Target, WGR domain-containing protein from Candidatus Bandiella numerosa (possibly one domain of it): MTNSLKYKAKYSSALPVIQSHLWKRYYFESKDRYYIVILQQDLFHEWSIIKCYGGKDNKLGNLIIQSCDSYDEAINEIEEIKKTRKAHKYVLKYRK
Starting binder, a nanobody numbered sequentially along the chain shown: QVQLVESGGGLVQTGDSLRLSCAASGRTSDIYMMGWFRQAPGKERELVAAIYWSSGTTYYADFAKGRFTISRDNAKNMLYLRMSSLKPEDTAVYYCAAELVIRSPENAGLVTYWGQGTQVTVSS

The binding site lies on a face of the target where strands carry hydrophobic residues (Tyr34, Ile36, Ile38, Ile50, Leu63, Ile65) alongside polar or charged ones (Arg25, Gln40, Asp42, Glu46). Loops at its edge add Leu15, Leu43, Phe44 and Gly61. All three binder loops, CDR1, CDR2 and CDR3, reach this face. Structures and outcomes alike are computed here; no binding has been measured. Each trial is compared with the parent sequence, the best-ranked design up to that point.

Trial 1 makes three changes at once: Y32H in CDR1, A50L in CDR2 and T112D in CDR3. In the parent sequence, the binder's Tyr32 rests against target Ile65, Ala50 against Phe44 and Thr112 against Leu43. For this variant the predicted affinity shows a loss, and the parent sequence stays. The model of the new complex is too uncertain for its contacts to be read. A charged aspartate facing hydrophobic Leu43 is one plausible cost, but the three changes cannot be separated.

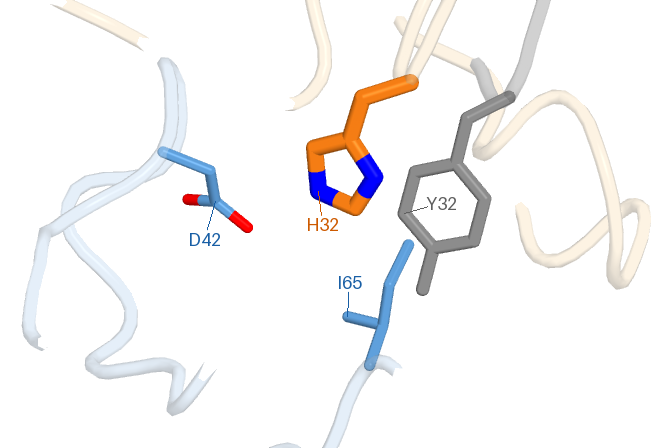
Y32H, with the old side chain in gray, the new one in orange and target residues Asp42 and Ile65 in blue. Each close-up shows one of several predicted models, with close polar atoms joined by dashes; the text counts only contacts that most of the models share.

Trial 2 combines Y32L with two CDR3 changes, N107I and L110I. Tyr32 again covers target Ile65, and Asn107 only grazes Arg25. Leu110 sits against Gln40, Asp42 and Ile50, while its backbone hydrogen-bonds to Gln40. The three changes together are expected to weaken the complex severely, so none is kept. Again no reliable pose shows why. All three new residues are hydrophobic, which suggests that greasiness alone does not satisfy these positions.

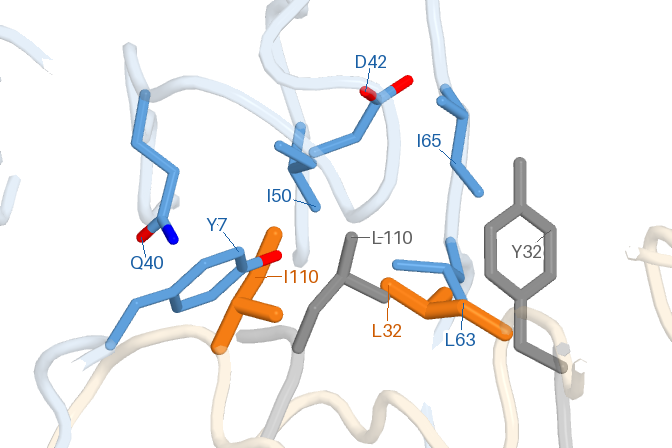
Y32L and L110I, shown with target residues including Gln40, Asp42, Ile50 and Ile65.

Trial 3 is a single change in CDR2, Y52K. Tyr52 packs against target Phe44. With lysine there, the binder is predicted to hold the target more tightly than the parent sequence does, and Y52K is carried forward. The contacts do not explain this, since Lys52 settles on no particular target residue in the model. A general attraction between its positive charge and the acidic Asp42 and Glu46 is possible.

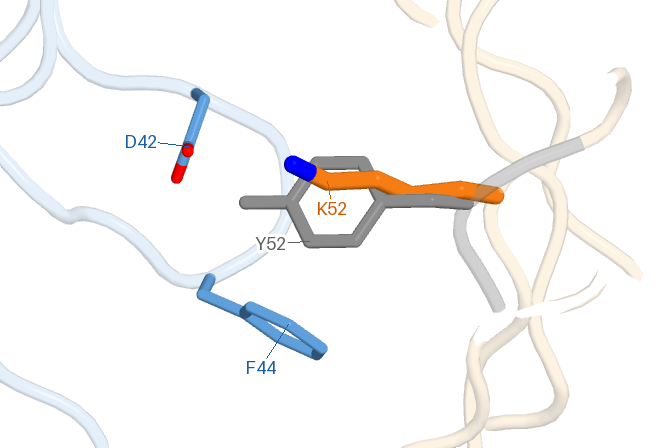
Y52K, shown with target residues Asp42 and Phe44.

Trial 4 pairs T58F in CDR2 with L110V in CDR3. Thr58 has no lasting contact with the target; Leu110 has the packing and backbone hydrogen bond described above. The changed binder is predicted to bind the target less readily, and the parent sequence stays. Phe58 gains a backbone-to-backbone hydrogen bond with Lys8. Val110 touches Ile38, Gln40 and Ile50, but loses Asp42 and the hydrogen bond to Gln40. Nearby, Val101 gains Ile50, and Ala108 exchanges Cys52 for Ile36. The smaller valine probably fills the site less well, though T58F may share the blame.

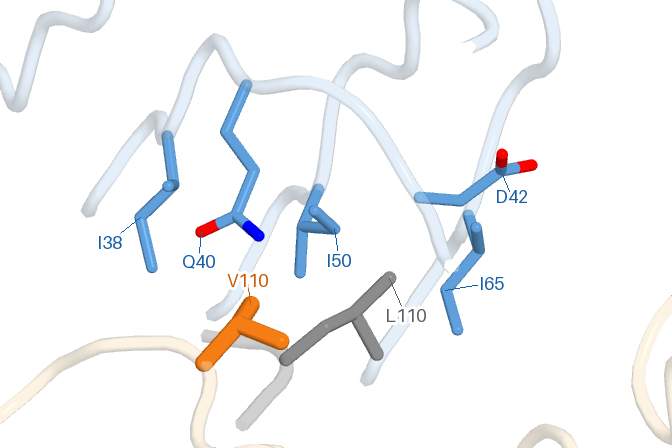
L110V, shown with target residues including Ile38, Gln40, Asp42 and Ile50.

Trial 5 makes two CDR3 changes, E99L and V101A. Glu99 packs on target Asp42 and Leu43, and its side chain hydrogen-bonds to the backbone of Leu43; Val101 packs on Leu63. The predicted affinity shows a gain, and both changes are carried forward. Leu99 keeps the packing but not the hydrogen bond, and Ala101 still meets Leu63. Arg103 acquires a backbone-to-backbone hydrogen bond with Gly61, while Leu110 loses Asp42. A likely reason is that leucine removes a negative charge from beside Asp42, although the contribution of V101A is not isolated.

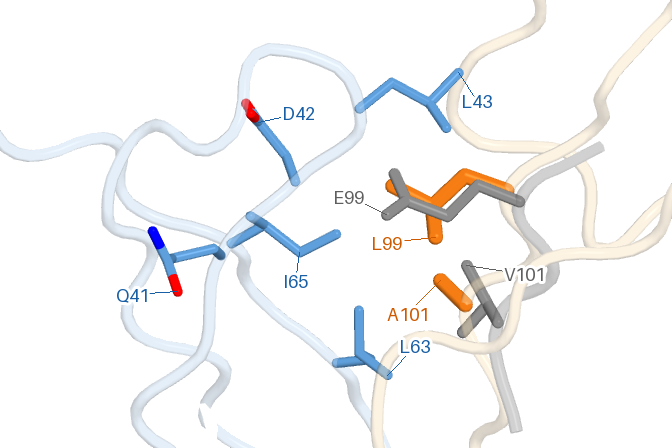
E99L and V101A, shown with target residues including Asp42, Leu43 and Leu63.

Trial 6 changes two more CDR3 positions, S104D and T112L. Both old residues are peripheral: Ser104 lies lightly against target Lys59 and Leu60, and Thr112 against Leu43. The pair is expected to leave the complex about as strong as before, and neither change is kept. Asp104 finds no stable partner, Leu112 still only skims Leu43, and Arg103 loses its backbone hydrogen bond with Gly61. Positions with so little contact probably have little influence.

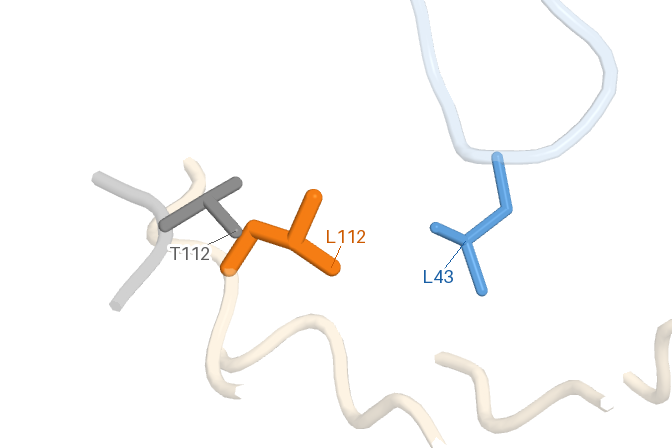
T112L, shown with target residue Leu43.

Trial 7 joins Y59W in CDR2 to R103P and P105G in CDR3. Tyr59 packs on target Phe44, Arg103 packs on Leu63 and pairs backbone to backbone with Gly61, and Pro105 covers Tyr34. After these changes, the binder is predicted to hold the target far more loosely than the parent sequence does, and it is set aside. Trp59 actually spreads over Lys10, Leu15 and Phe44. Pro103 moves to Gly61, with a backbone hydrogen bond to Tyr34, and Gly105 has no lasting contact. The side chain of Ser104 now bonds to the backbone of Lys59, while Leu110 loses its hydrogen bond to Gln40. The lost arginine and proline side chains may outweigh the wider tryptophan contact, but the shares are unknown.

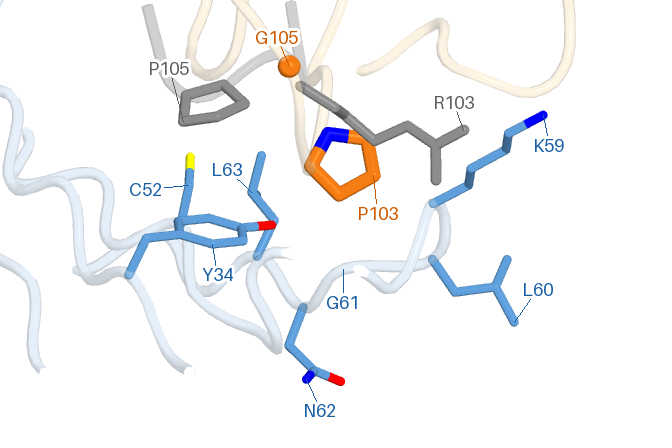
R103P and P105G, shown with target residues including Tyr34, Gly61 and Leu63.

Trial 8 brings together M33Q in CDR1 and two CDR3 changes, I102L and S104D. Met33 packs on target Asp42, Leu43 and Phe44; Ile102 brushes Leu63, and Ser104 brushes Lys59 and Leu60. The changed binder is predicted to bind the target more readily, and all three changes are carried forward. Gln33 keeps the packing and adds side-chain hydrogen bonds to Asp42 and to the backbone of Leu43. Leu102 still brushes Leu63, and Asp104 has no steady contact. Lys52 now forms a salt bridge with Glu46, whereas Ala101 loses Leu63 and Arg103 loses its backbone-to-backbone bond with Gly61. Glutamine's polar side chain plausibly suits Asp42 better than methionine's, though the credit cannot be assigned to it alone.

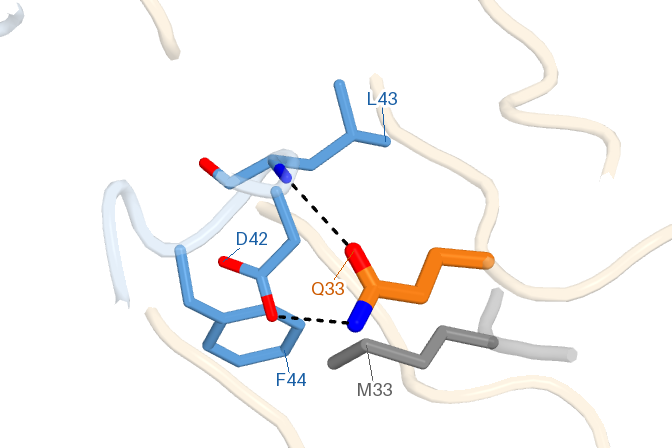
M33Q, shown with target residues Asp42, Leu43 and Phe44.

Trial 9 is Y59I in CDR2. Tyr59 now packs on target Leu15 as well as Phe44. The predicted affinity is at parity, and the parent sequence stays. Ile59 touches the same two residues, so a hydrophobic side chain without a ring appears sufficient here.

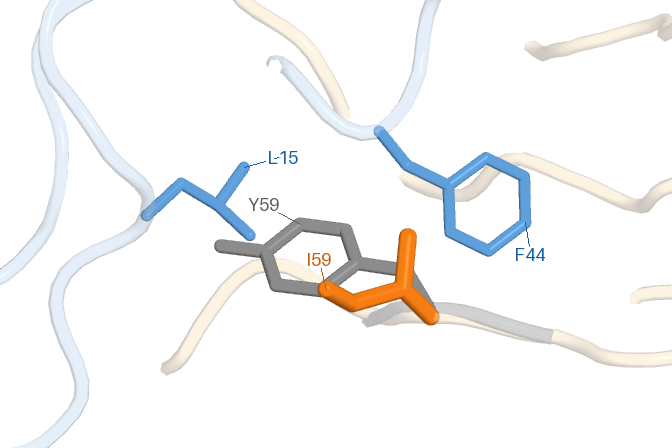
Y59I, with the old binder laid onto the new pose, beside target residues Leu15 and Phe44.

Trial 10 combines Y59F with D104G in CDR3. Tyr59 packs as before, and Asp104 has no steady contact. The two changes are expected to leave the complex essentially unchanged, and they are not kept. Phe59 again covers Leu15 and Phe44, while Gly104 makes only faint contact with Tyr34, Ile36, Cys52 and Lys59. The hydroxyl group of Tyr59 therefore seems dispensable.

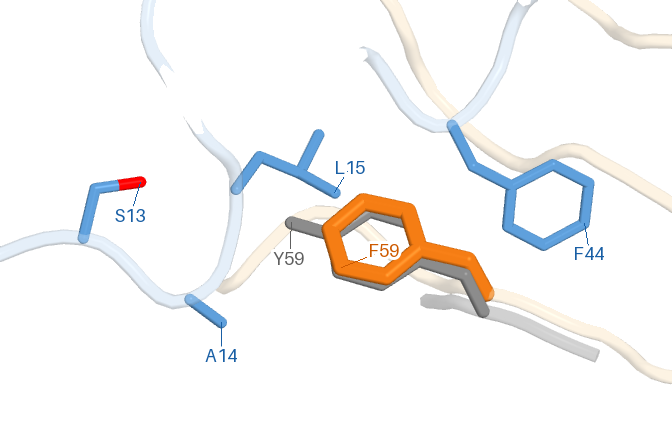
Y59F, shown with target residues including Leu15 and Phe44.

Trial 11 places arginine at two positions, K52R and P105R. Lys52 packs on target Phe44 and pairs with Glu46; Pro105 packs on Tyr34. The binder is predicted to hold on about as tightly as the parent sequence, which stays. The pose shifts. Arg52 forms salt bridges with both Asp42 and Glu46, still against Phe44. Arg105 packs on Tyr34 and Lys56, its side chain hydrogen-bonds to Tyr27 and to the backbone of Lys56, and its backbone pairs with that of Lys59. Arg103 also gains packing and a backbone pairing at Gly61. Placing arginine near the like-charged Lys56 may offset some of these additions.

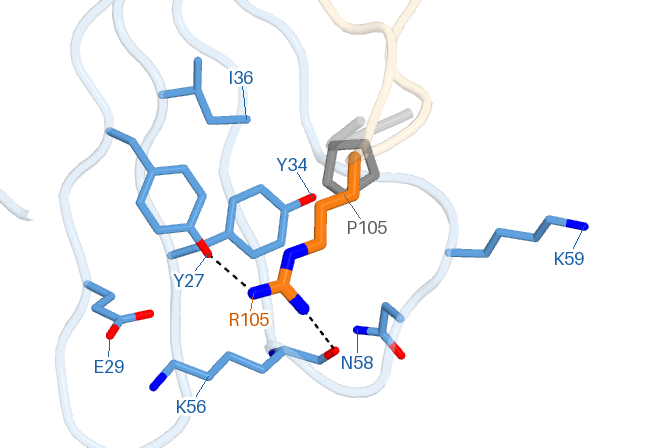
P105R, shown with target residues including Tyr27, Tyr34, Lys56 and Lys59.

Trial 12 is G109A in CDR3. Gly109 makes slight contact with target Ile38, Gln40 and Ile50. With alanine, the binder is predicted to bind the target less readily, and the change is dropped. Ala109 lies lightly by Arg25, Ile38 and Gln40. Arg103 exchanges its side-chain hydrogen bond to the backbone of Gly61 for a backbone-to-backbone one. Even one added methyl group may be too bulky here.

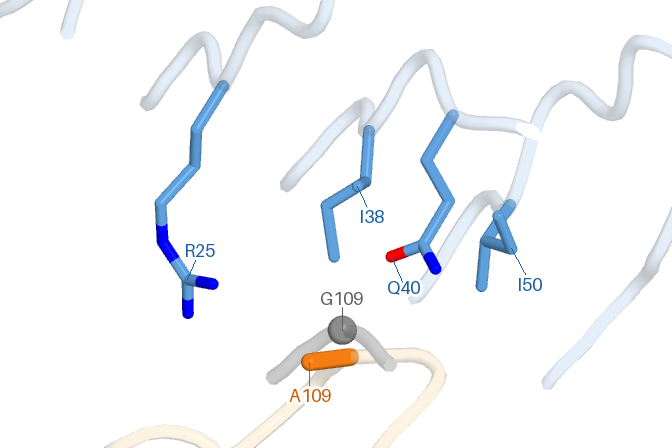
G109A, shown with target residues Arg25, Ile38, Gln40 and Ile50.

Trial 13 is T57S in CDR2, where Thr57 only skims target Phe44. The predicted affinity is again at parity, and the parent sequence stays. Ser57 skims Phe44 in the same way, as might be expected from two small, polar residues.

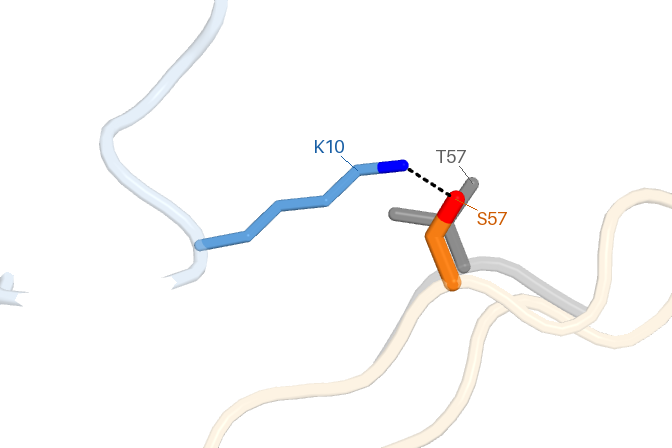
T57S, shown with target residue Lys10.

Trial 14 pairs two CDR3 changes, L99F and G109S. Leu99 packs on target Asp42 and Leu43, and Gly109 makes its slight contacts with Ile38, Gln40 and Ile50. Together they are expected to weaken the complex greatly, and neither is kept. Phe99 meets the same two residues, Ser109 lies near Arg25 and Ile38, and Arg103 loses its side-chain hydrogen bond to Gly61. Since G109A alone is also unfavorable, added bulk at 109 probably contributes; the part played by Phe99 remains open.

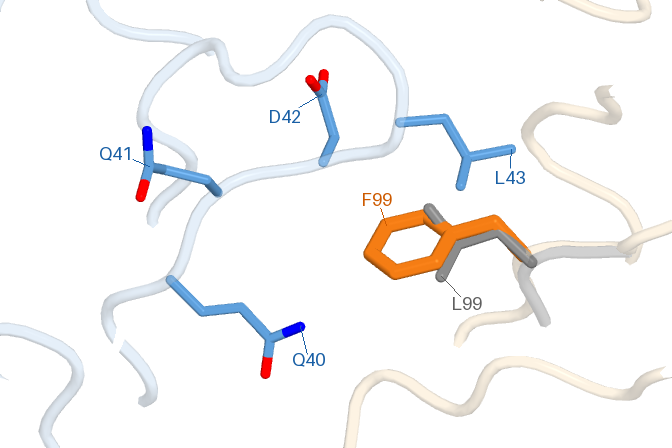
L99F, shown with target residues including Asp42 and Leu43.

Trial 15 combines T58D in CDR2 with L99G and A108P in CDR3. Thr58 grazes target Phe44, Leu99 packs on Asp42 and Leu43, and Ala108 packs on Cys52 while its backbone hydrogen-bonds to Arg25. The changed binder is predicted to hold the target far more loosely than the parent sequence does, and it is rejected. Asp58 has no steady contact, and Gly99 merely skims Leu43. Pro108 keeps its hydrogen bond and widens its packing to Ile36 and Ile38, but Lys52 loses its salt bridge with Glu46. Removing the leucine side chain is a likely cost, although not an isolated one.

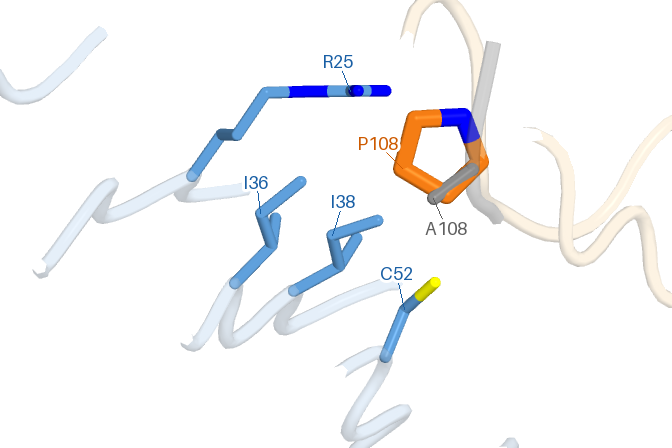
A108P, shown with target residues Arg25, Ile36, Ile38 and Cys52.

Trial 16 tests T112L by itself. Thr112 touches target Leu43 only lightly. The changed binder is predicted to bind the target as before, and the parent sequence stays. Leu112 makes the same light contact, so the added hydrophobic surface seems to find little to cover.

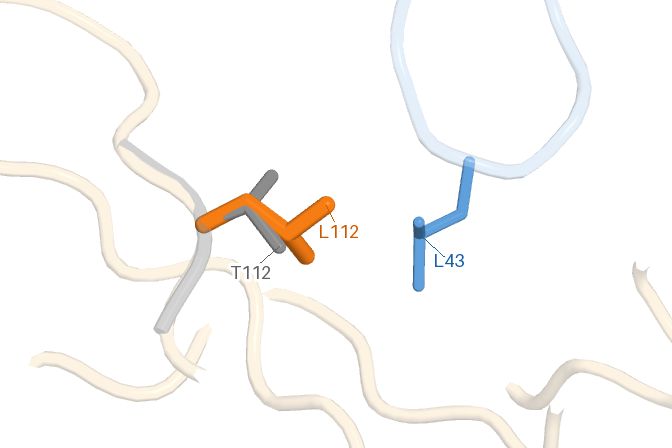
T112L, in the parent sequence of trial 16, shown with target residue Leu43.

Trial 17 tests P105R by itself, replacing the proline that packs on target Tyr34. The predicted affinity is at parity, and the change is not carried forward. Arg105 packs on Tyr34 and Lys56, with a side-chain hydrogen bond to the backbone of Lys56 and a backbone pairing with Lys59; Arg103 gains a backbone pairing with Gly61. As in trial 11, proximity to the positive Lys56 may cancel part of the benefit.

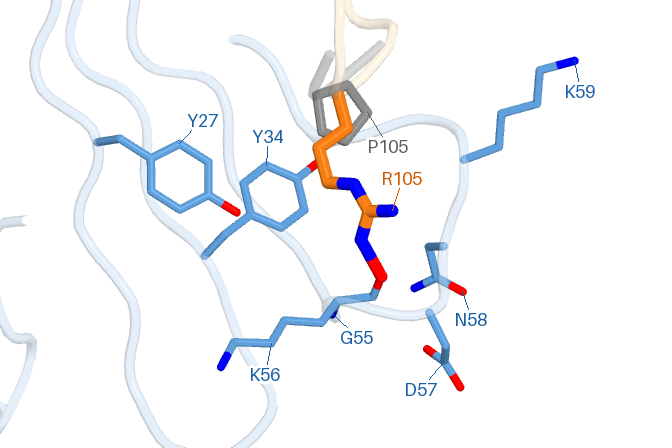
P105R without K52R, shown with target residues including Tyr34, Lys56 and Lys59.

The best design overall is the one from trial 8, which carries M33Q, Y52K, E99L, V101A, I102L and S104D and is predicted to be far better than the starting binder: QVQLVESGGGLVQTGDSLRLSCAASGRTSDIYQMGWFRQAPGKERELVAAIKWSSGTTYYADFAKGRFTISRDNAKNMLYLRMSSLKPEDTAVYYCAALLALRDPENAGLVTYWGQGTQVTVSS

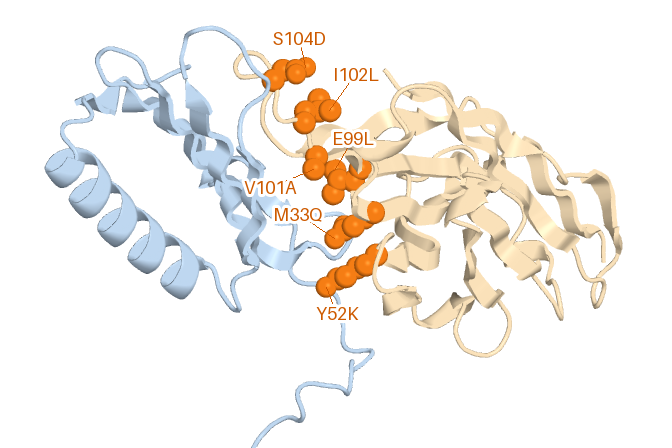
The whole final complex, with the target in pale blue, the binder in pale orange and the side chains that differ from the start as orange spheres.

The predictions favor a binder that matches the target's mixture of hydrophobic and acidic surface. Near Asp42 and Glu46, position 52 favors a positive charge: lysine helps on its own, and arginine, tried only alongside P105R, is no worse. Position 33 appears to suit a polar, uncharged glutamine, and position 99 a leucine rather than glutamate, though both gains come from combined changes. Position 59 needs a hydrophobic side chain over Leu15 and Phe44, and tyrosine, phenylalanine and isoleucine serve equally. Position 109 is best left as glycine. Leucine at 110 and tyrosine at 32 also seem worth keeping, as does arginine at 103, but every replacement there was tested in company. Position 105 accepts proline or arginine; glycine appears only in a much weaker combination. Positions 57 and 112 offer little to gain from the conservative changes tried. What to avoid, on this evidence, is negative charge beside Asp42, bulk at 109, and the loss of side chains that cover the hydrophobic patches.